The target is DNA polymerase III subunit delta from Staphylococcus aureus.

Target sequence: VHTRRKKEQAIHLVKDLITMKEEPIKLLALITSNYRLFYQCKILSQKGYSGQQIAKTIGVHPYRVKLALGQVRHYQLDELLNIIDACAETDYKLKSSYMDKQLILELFILSL

Starting minibinder sequence: MSLTLEEAAREAMEIFREGVREYREAREKGRNGENGEDPKKELRELEIEFLVFMILIYASEDD

All structures and outcomes here are computed predictions, and none has been tested by experiment.

## Variant 1: F16I and E22S

The binder's F16 has no stable contact with the target, and its E22 only grazes target H61. What do F16I and E22S do to binding?

They are predicted to impair it, so the starting design stays. Binder I16 reaches target L67 and binder I48 gains target L17, but binder E18 loses its salt bridge to target K66, and binder L46 leaves target Y63. Those losses may outweigh the new hydrophobic contacts.

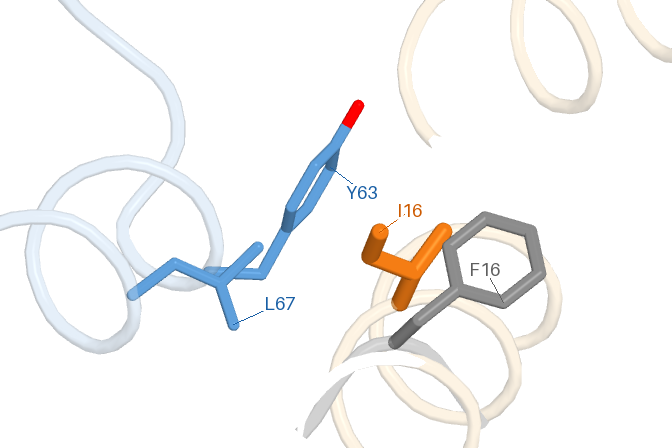
F16I near target Y63 and L67, with the old side chain gray, the new one orange and target residues blue. Each close-up shows one of several predicted models, with close polar atoms joined by dashes; the description keeps to bonds found in a majority of the models.

## Variant 2: I48K and V52M

In the binder's second helix, I48 lies against target E22, and V52 against target L30 and I31. Do I48K and V52M do anything to binding at all?

Yes, they greatly weaken predicted binding and are dropped. The binder can no longer be placed reliably, so there are no contacts to interpret. Methionine may be too long for the space valine fills, though the lysine could also be responsible.

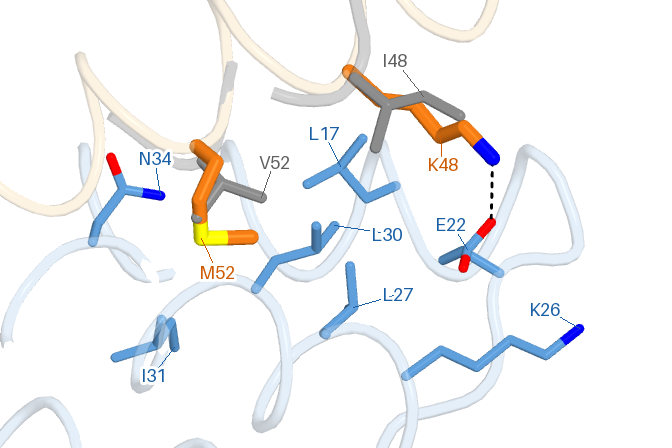
V52M and I48K, with target L17, E22, L30 and I31.

## Variant 3: E18D and A59G

Binder E18 forms a salt bridge with target K66, while binder A59 brushes target K7, A10, I109 and L112. Is the E18D and A59G variant better, worse or the same as the starting design?

It is predicted to be worse and is set aside. Binder G59 gains a backbone hydrogen bond to target K7, but D18 has no lasting partner. Aspartate is probably too short for the bridge, and glycine may also loosen the helix.

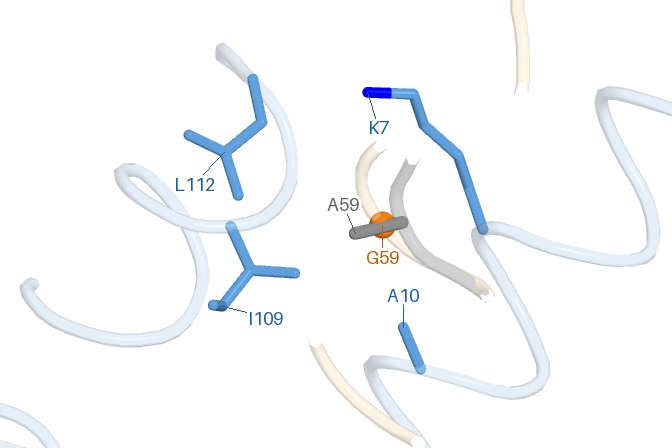
A59G among target K7, A10, I109 and L112.

## Variant 4: F53M

Binder F53, in the second helix, rests on target F38, L67 and Q71. Is the F53M version a better binder than the best design so far?

Yes, it is the better binder in the prediction, and F53M is carried forward. Methionine keeps target F38 and L67 but leaves Q71. Binder L46 gains a backbone hydrogen bond to target Y63, and binder E49 gains packing and a salt bridge with target R64, while binder E45 loses its bridge to target K26. A flexible side chain may let the helix settle more comfortably than a rigid ring does.

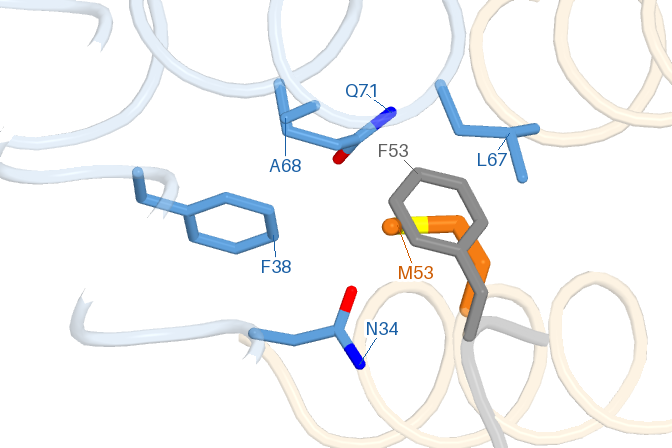
F53M beside target F38, L67 and Q71.

## Variant 5: A8S and E11W

In the binder's first helix, A8 just reaches target Q71, and E11 now forms a salt bridge with target R73. What effect do A8S and E11W have on binding?

They leave predicted binding about unchanged, and neither is kept. The serine skims target Q71 and H74, and the tryptophan trades the bridge for packing against target K66, L67 and G70. Binder R44 engages target M20 and E22, while binder Y58 loses target K6. The gains and losses may cancel.

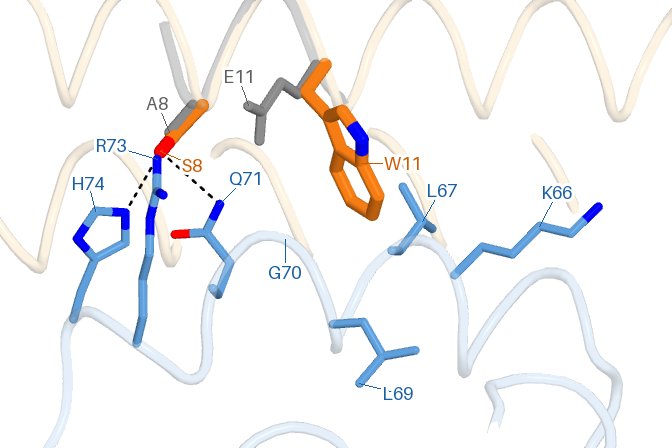
E11W and A8S, with target K66, L67, G70, Q71, R73 and H74.

## Variant 6: A8Q and E11Q

Binder A8 still lies at the edge of target Q71, and binder E11 still pairs with target R73. Do A8Q and E11Q make any difference?

Yes, they strengthen predicted binding, and both are kept. Binder Q8 hydrogen bonds to target Q71 and H74 and leans on the histidine, while binder Q11 only grazes target G70. Binder R44 gains a hydrogen bond to the backbone of target M20 and a salt bridge with target E22, and binder E49 hydrogen bonds to target N34. Glutamine at position 8 plausibly spans a gap that alanine and serine cannot, although its effect is not isolated.

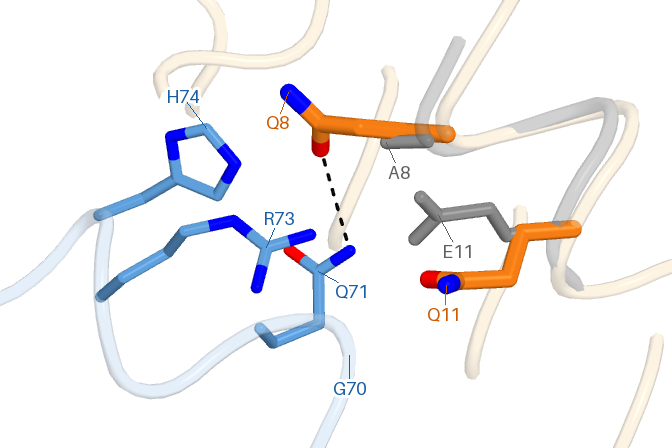
A8Q and E11Q near target G70, Q71, R73 and H74.

## Variant 7: L46R and L51V

Binder L46 holds target Y63 through packing and a backbone hydrogen bond, and binder L51 covers target L17 and M20. With L46R and L51V, is binding better, worse or the same?

Worse, by the prediction, so both leucines stay. The arginine keeps the contacts with target Y63 and adds a hydrogen bond to target H61. The valine touches target L13 and L17 but misses M20. Its shorter reach may cost more than the new bond returns.

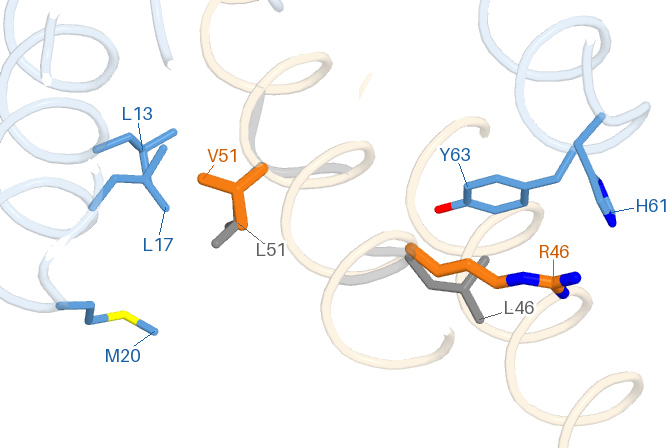
L51V and L46R, with target L13, L17, M20, H61 and Y63.

## Variant 8: Y58I

Late in the binder's second helix, Y58 lies across target Q9, A10 and L13. Does Y58I make a better binder than the best design so far?

No, it is a poorer binder as modelled, and the tyrosine stays. Isoleucine contacts target K6, Q9 and A10 but loses L13. Binder I55 gains target I109 and binder D63 hydrogen bonds to target T3, without making up the difference. The broad ring probably covers this target helix better than a compact, branched side chain.

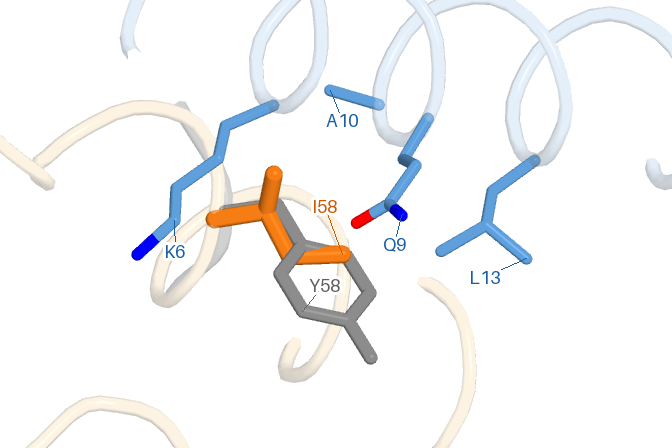
Y58I beside target K6, Q9, A10 and L13.

## Variant 9: I15F and Y58L

Binder I15 nestles among target Y63, K66 and L67, and binder Y58 covers target Q9, A10 and L13. What do I15F and Y58L do to binding?

They severely impair predicted binding and are discarded. No trustworthy bound arrangement emerges. Removing the ring at position 58 may hurt again, and phenylalanine may crowd position 15, but there are no contacts to confirm either idea.

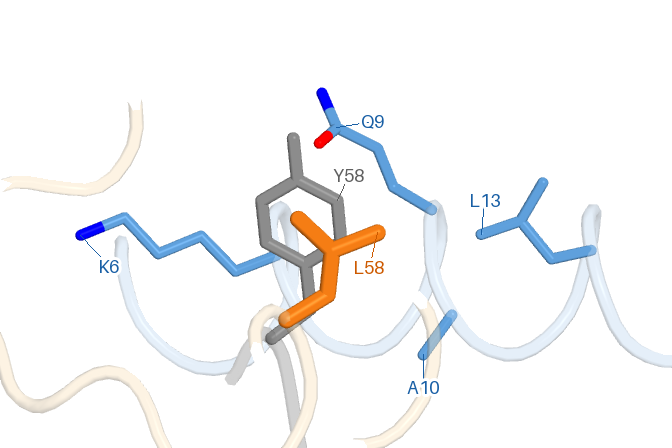
Y58L with target K6, Q9, A10 and L13.

## Variant 10: F50I and L51N

Binder F50 makes only glancing contact with target Y63 and L67, while its neighbor L51 sits against target L17 and M20. Do F50I and L51N affect binding at all?

Yes, predicted binding is far weaker, and neither is kept. The isoleucine has no stable target contact, and the asparagine retains only target L17. Binder L46 loses its backbone bond to target Y63, and binder E49 loses its bond to target N34 and its packing with target R64. Polar asparagine likely suits this hydrophobic patch poorly, and F50 may help position the binder's helix.

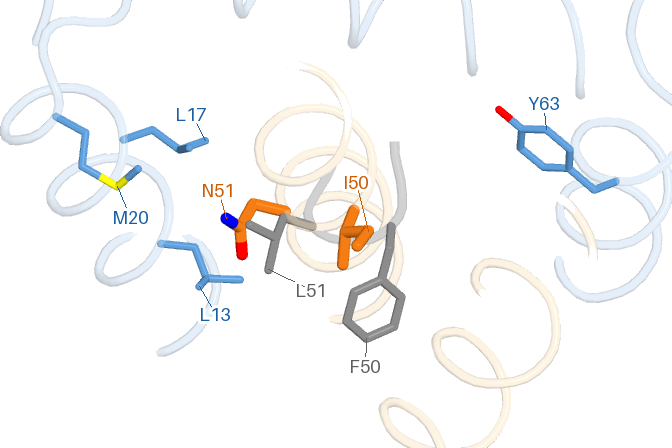
L51N and F50I near target L13, L17, M20 and Y63.

## Variant 11: M1Q and L5K

In the binder's opening loop, M1 makes a backbone hydrogen bond to target R73, and in its first helix L5 touches target K6. Is the M1Q and L5K variant better, worse or the same as the best design so far?

It is predicted to be better, and both mutations are carried forward. Binder Q1 only brushes target R73, and binder K5 still rests against target K6. These contacts do not explain the gain.

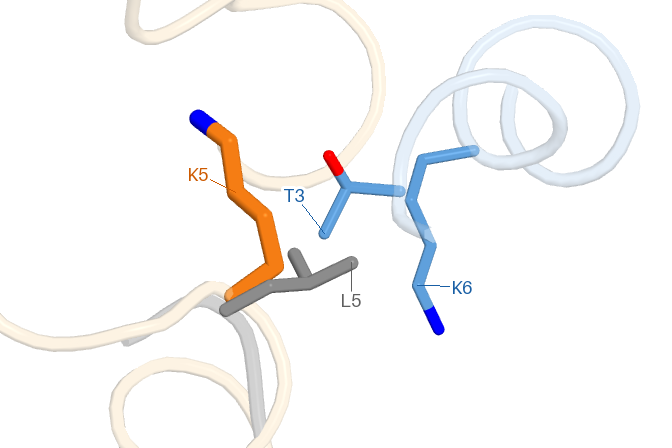
L5K beside target T3 and K6.

## Variant 12: L46A and L56I

Binder L46 lies against target Y63, and binder L56 fits among target I31, N34, Y35 and F38. Do L46A and L56I give a better binder?

No, the computed result is a poorer binder, so neither is adopted. Both positions keep their partners, including the backbone bond to target Y63, and binder E61 gains target T3. The same partners need not mean the same fit: alanine offers less surface, and isoleucine branches closer to the backbone, so either may pack less snugly.

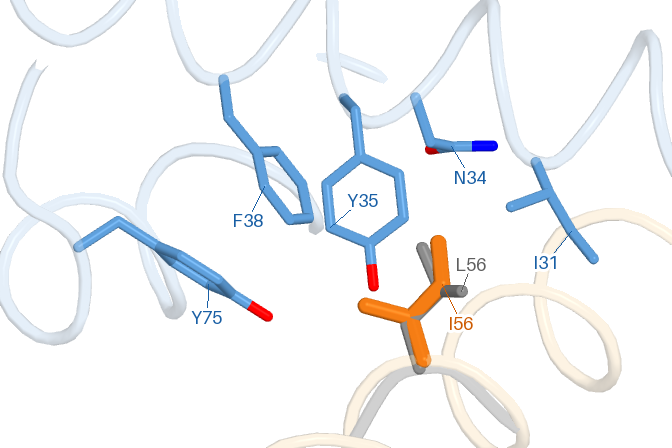
L56I among target I31, N34, Y35, F38 and Y75.

## Variant 13: F16H and R44Y

Binder F16 lightly touches target Y63, while binder R44 bonds to the backbone of target M20 and forms a salt bridge with target E22. How do F16H and R44Y affect binding?

They are expected to impair it and are dropped. The histidine hydrogen bonds to target Y63, and the tyrosine to target E22, but arginine's salt bridge and its bond to target M20 are gone. A neutral hydroxyl may be a poor substitute for a positive charge beside glutamate.

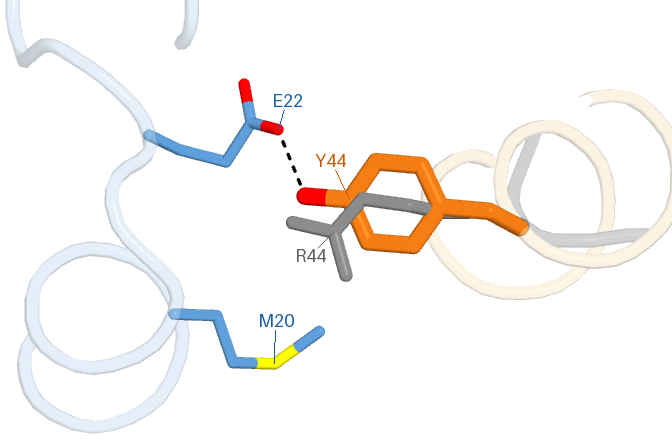
R44Y next to target M20 and E22.

## Variant 14: K5W and E49L

Binder K5 touches target K6. Binder E49 hydrogen bonds to target N34 and lies along target R64, forming a salt bridge. Do K5W and E49L change binding at all?

Yes, they weaken it in the prediction and are not kept. The tryptophan stays on target K6, the leucine rests on target Y63 and R64 without the polar bonds, and binder M53 gains target Q71. The cost could come from the bulky tryptophan or from leucine's fit, and this variant cannot separate them.

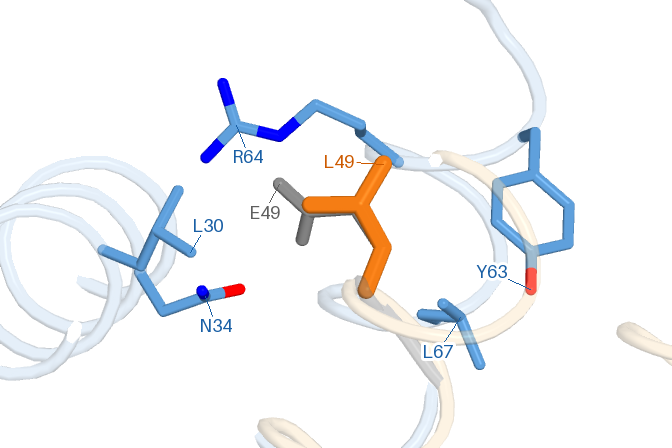
E49L with target N34, Y63 and R64.

## Variant 15: F16Y

Binder F16, in the first helix, only skims target Y63. Is F16Y better, worse or the same for binding?

About the same, as predicted, so phenylalanine stays. Tyrosine makes the same faint contact, suggesting that its added hydroxyl finds little to do at this edge of the interface.

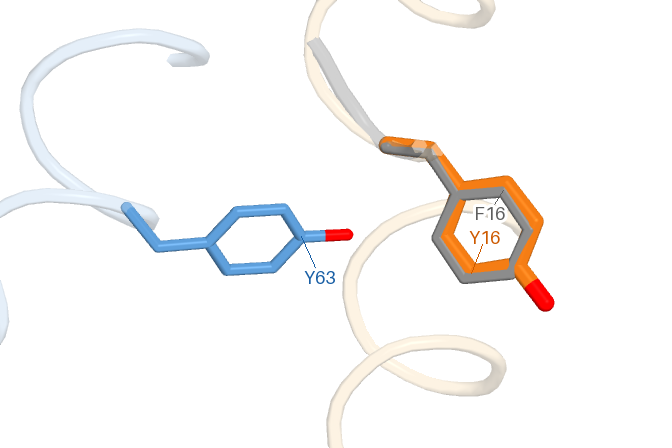
F16Y beside target Y63.

## Variant 16: E49V and I55V

Binder E49 makes polar bonds to target N34 and R64, and binder I55 sits on target L13 and V14. Is the version with E49V and I55V a better binder than the best design so far?

No, they are predicted to be on par, and the mutations are not kept. Binder V55 retains both partners, while binder V49 trades the polar bonds for contact with target Y63. Those bonds therefore seem dispensable here, which cautions against blaming their loss alone for variant 14.

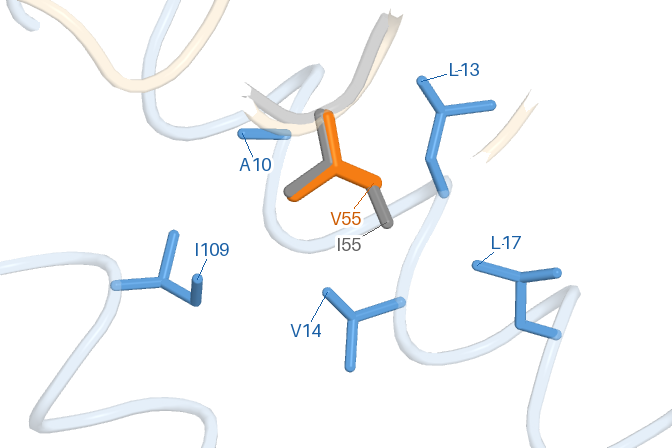
I55V among target A10, L13, V14, L17 and I109.

## Variant 17: F50R and L56V

Binder F50 grazes target Y63 and L67, and binder L56 is surrounded by target I31, N34, Y35 and F38. What do F50R and L56V do to binding?

They sharply impair predicted binding and are discarded. The arginine finds no lasting partner, and the valine keeps only target Y35 and F38. Target Y63 loses binder I15 and L46 and meets binder F16 instead, while binder Y23 reaches target H61 and binder E45 pairs with target K26. Valine probably underfills its site, and losing the ring at position 50 may shift the binder's helices.

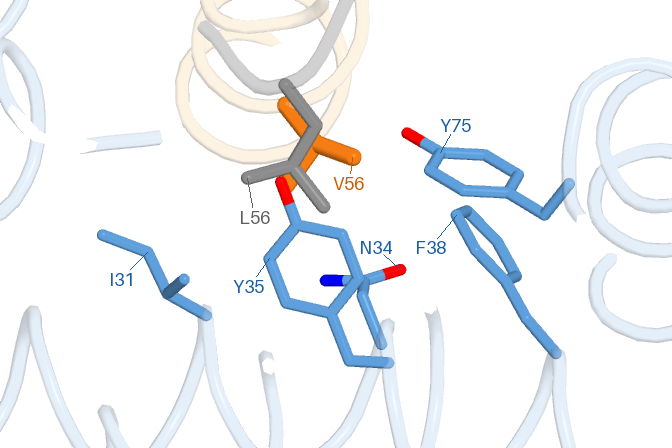
L56V with target I31, N34, Y35, F38 and Y75.

## The final design

The overall best is variant 11, which carries M1Q, L5K, A8Q, E11Q and F53M and is predicted to bind far better than the starting design.

Final sequence: QSLTKEEQARQAMEIFREGVREYREAREKGRNGENGEDPKKELRELEIEFLVMMILIYASEDD

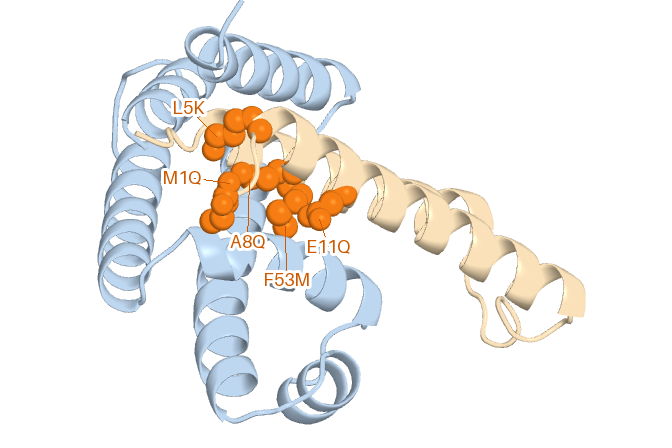
The whole final complex, with the target pale blue, the binder pale orange and side chains that differ from the start as orange spheres.

The predictions favor a hydrophobic face on the binder's second helix, with closely matched side chain sizes. Leucine at 51 covers target L17 and M20, valine at 52 meets target L30 and I31, and leucine at 56 fills the site around target Y35 and F38. Isoleucine at 55, or perhaps valine, suits target L13 and V14. Single mutations give the clearest preferences: methionine over phenylalanine at 53, against target F38 and L67, and tyrosine over isoleucine at 58, across target Q9, A10 and L13.

Around that face, the favored design holds target Y63 with binder I15 and L46, and places long polar side chains where they reach partners: glutamine at 8 for target Q71 and H74, glutamate at 18 for target K66, and arginine at 44 for target M20 and E22. The salt bridges from binder positions 11 and 49 appear optional, and position 16 accepts tyrosine.

What to avoid is less certain, since most of it comes from paired mutations. The predictions disfavor binders that shorten E18, shrink L51 or make it polar, reshape L56, enlarge I15 or V52, put lysine at 48, or replace F50 with a nonaromatic residue, even though that ring hardly contacts the target.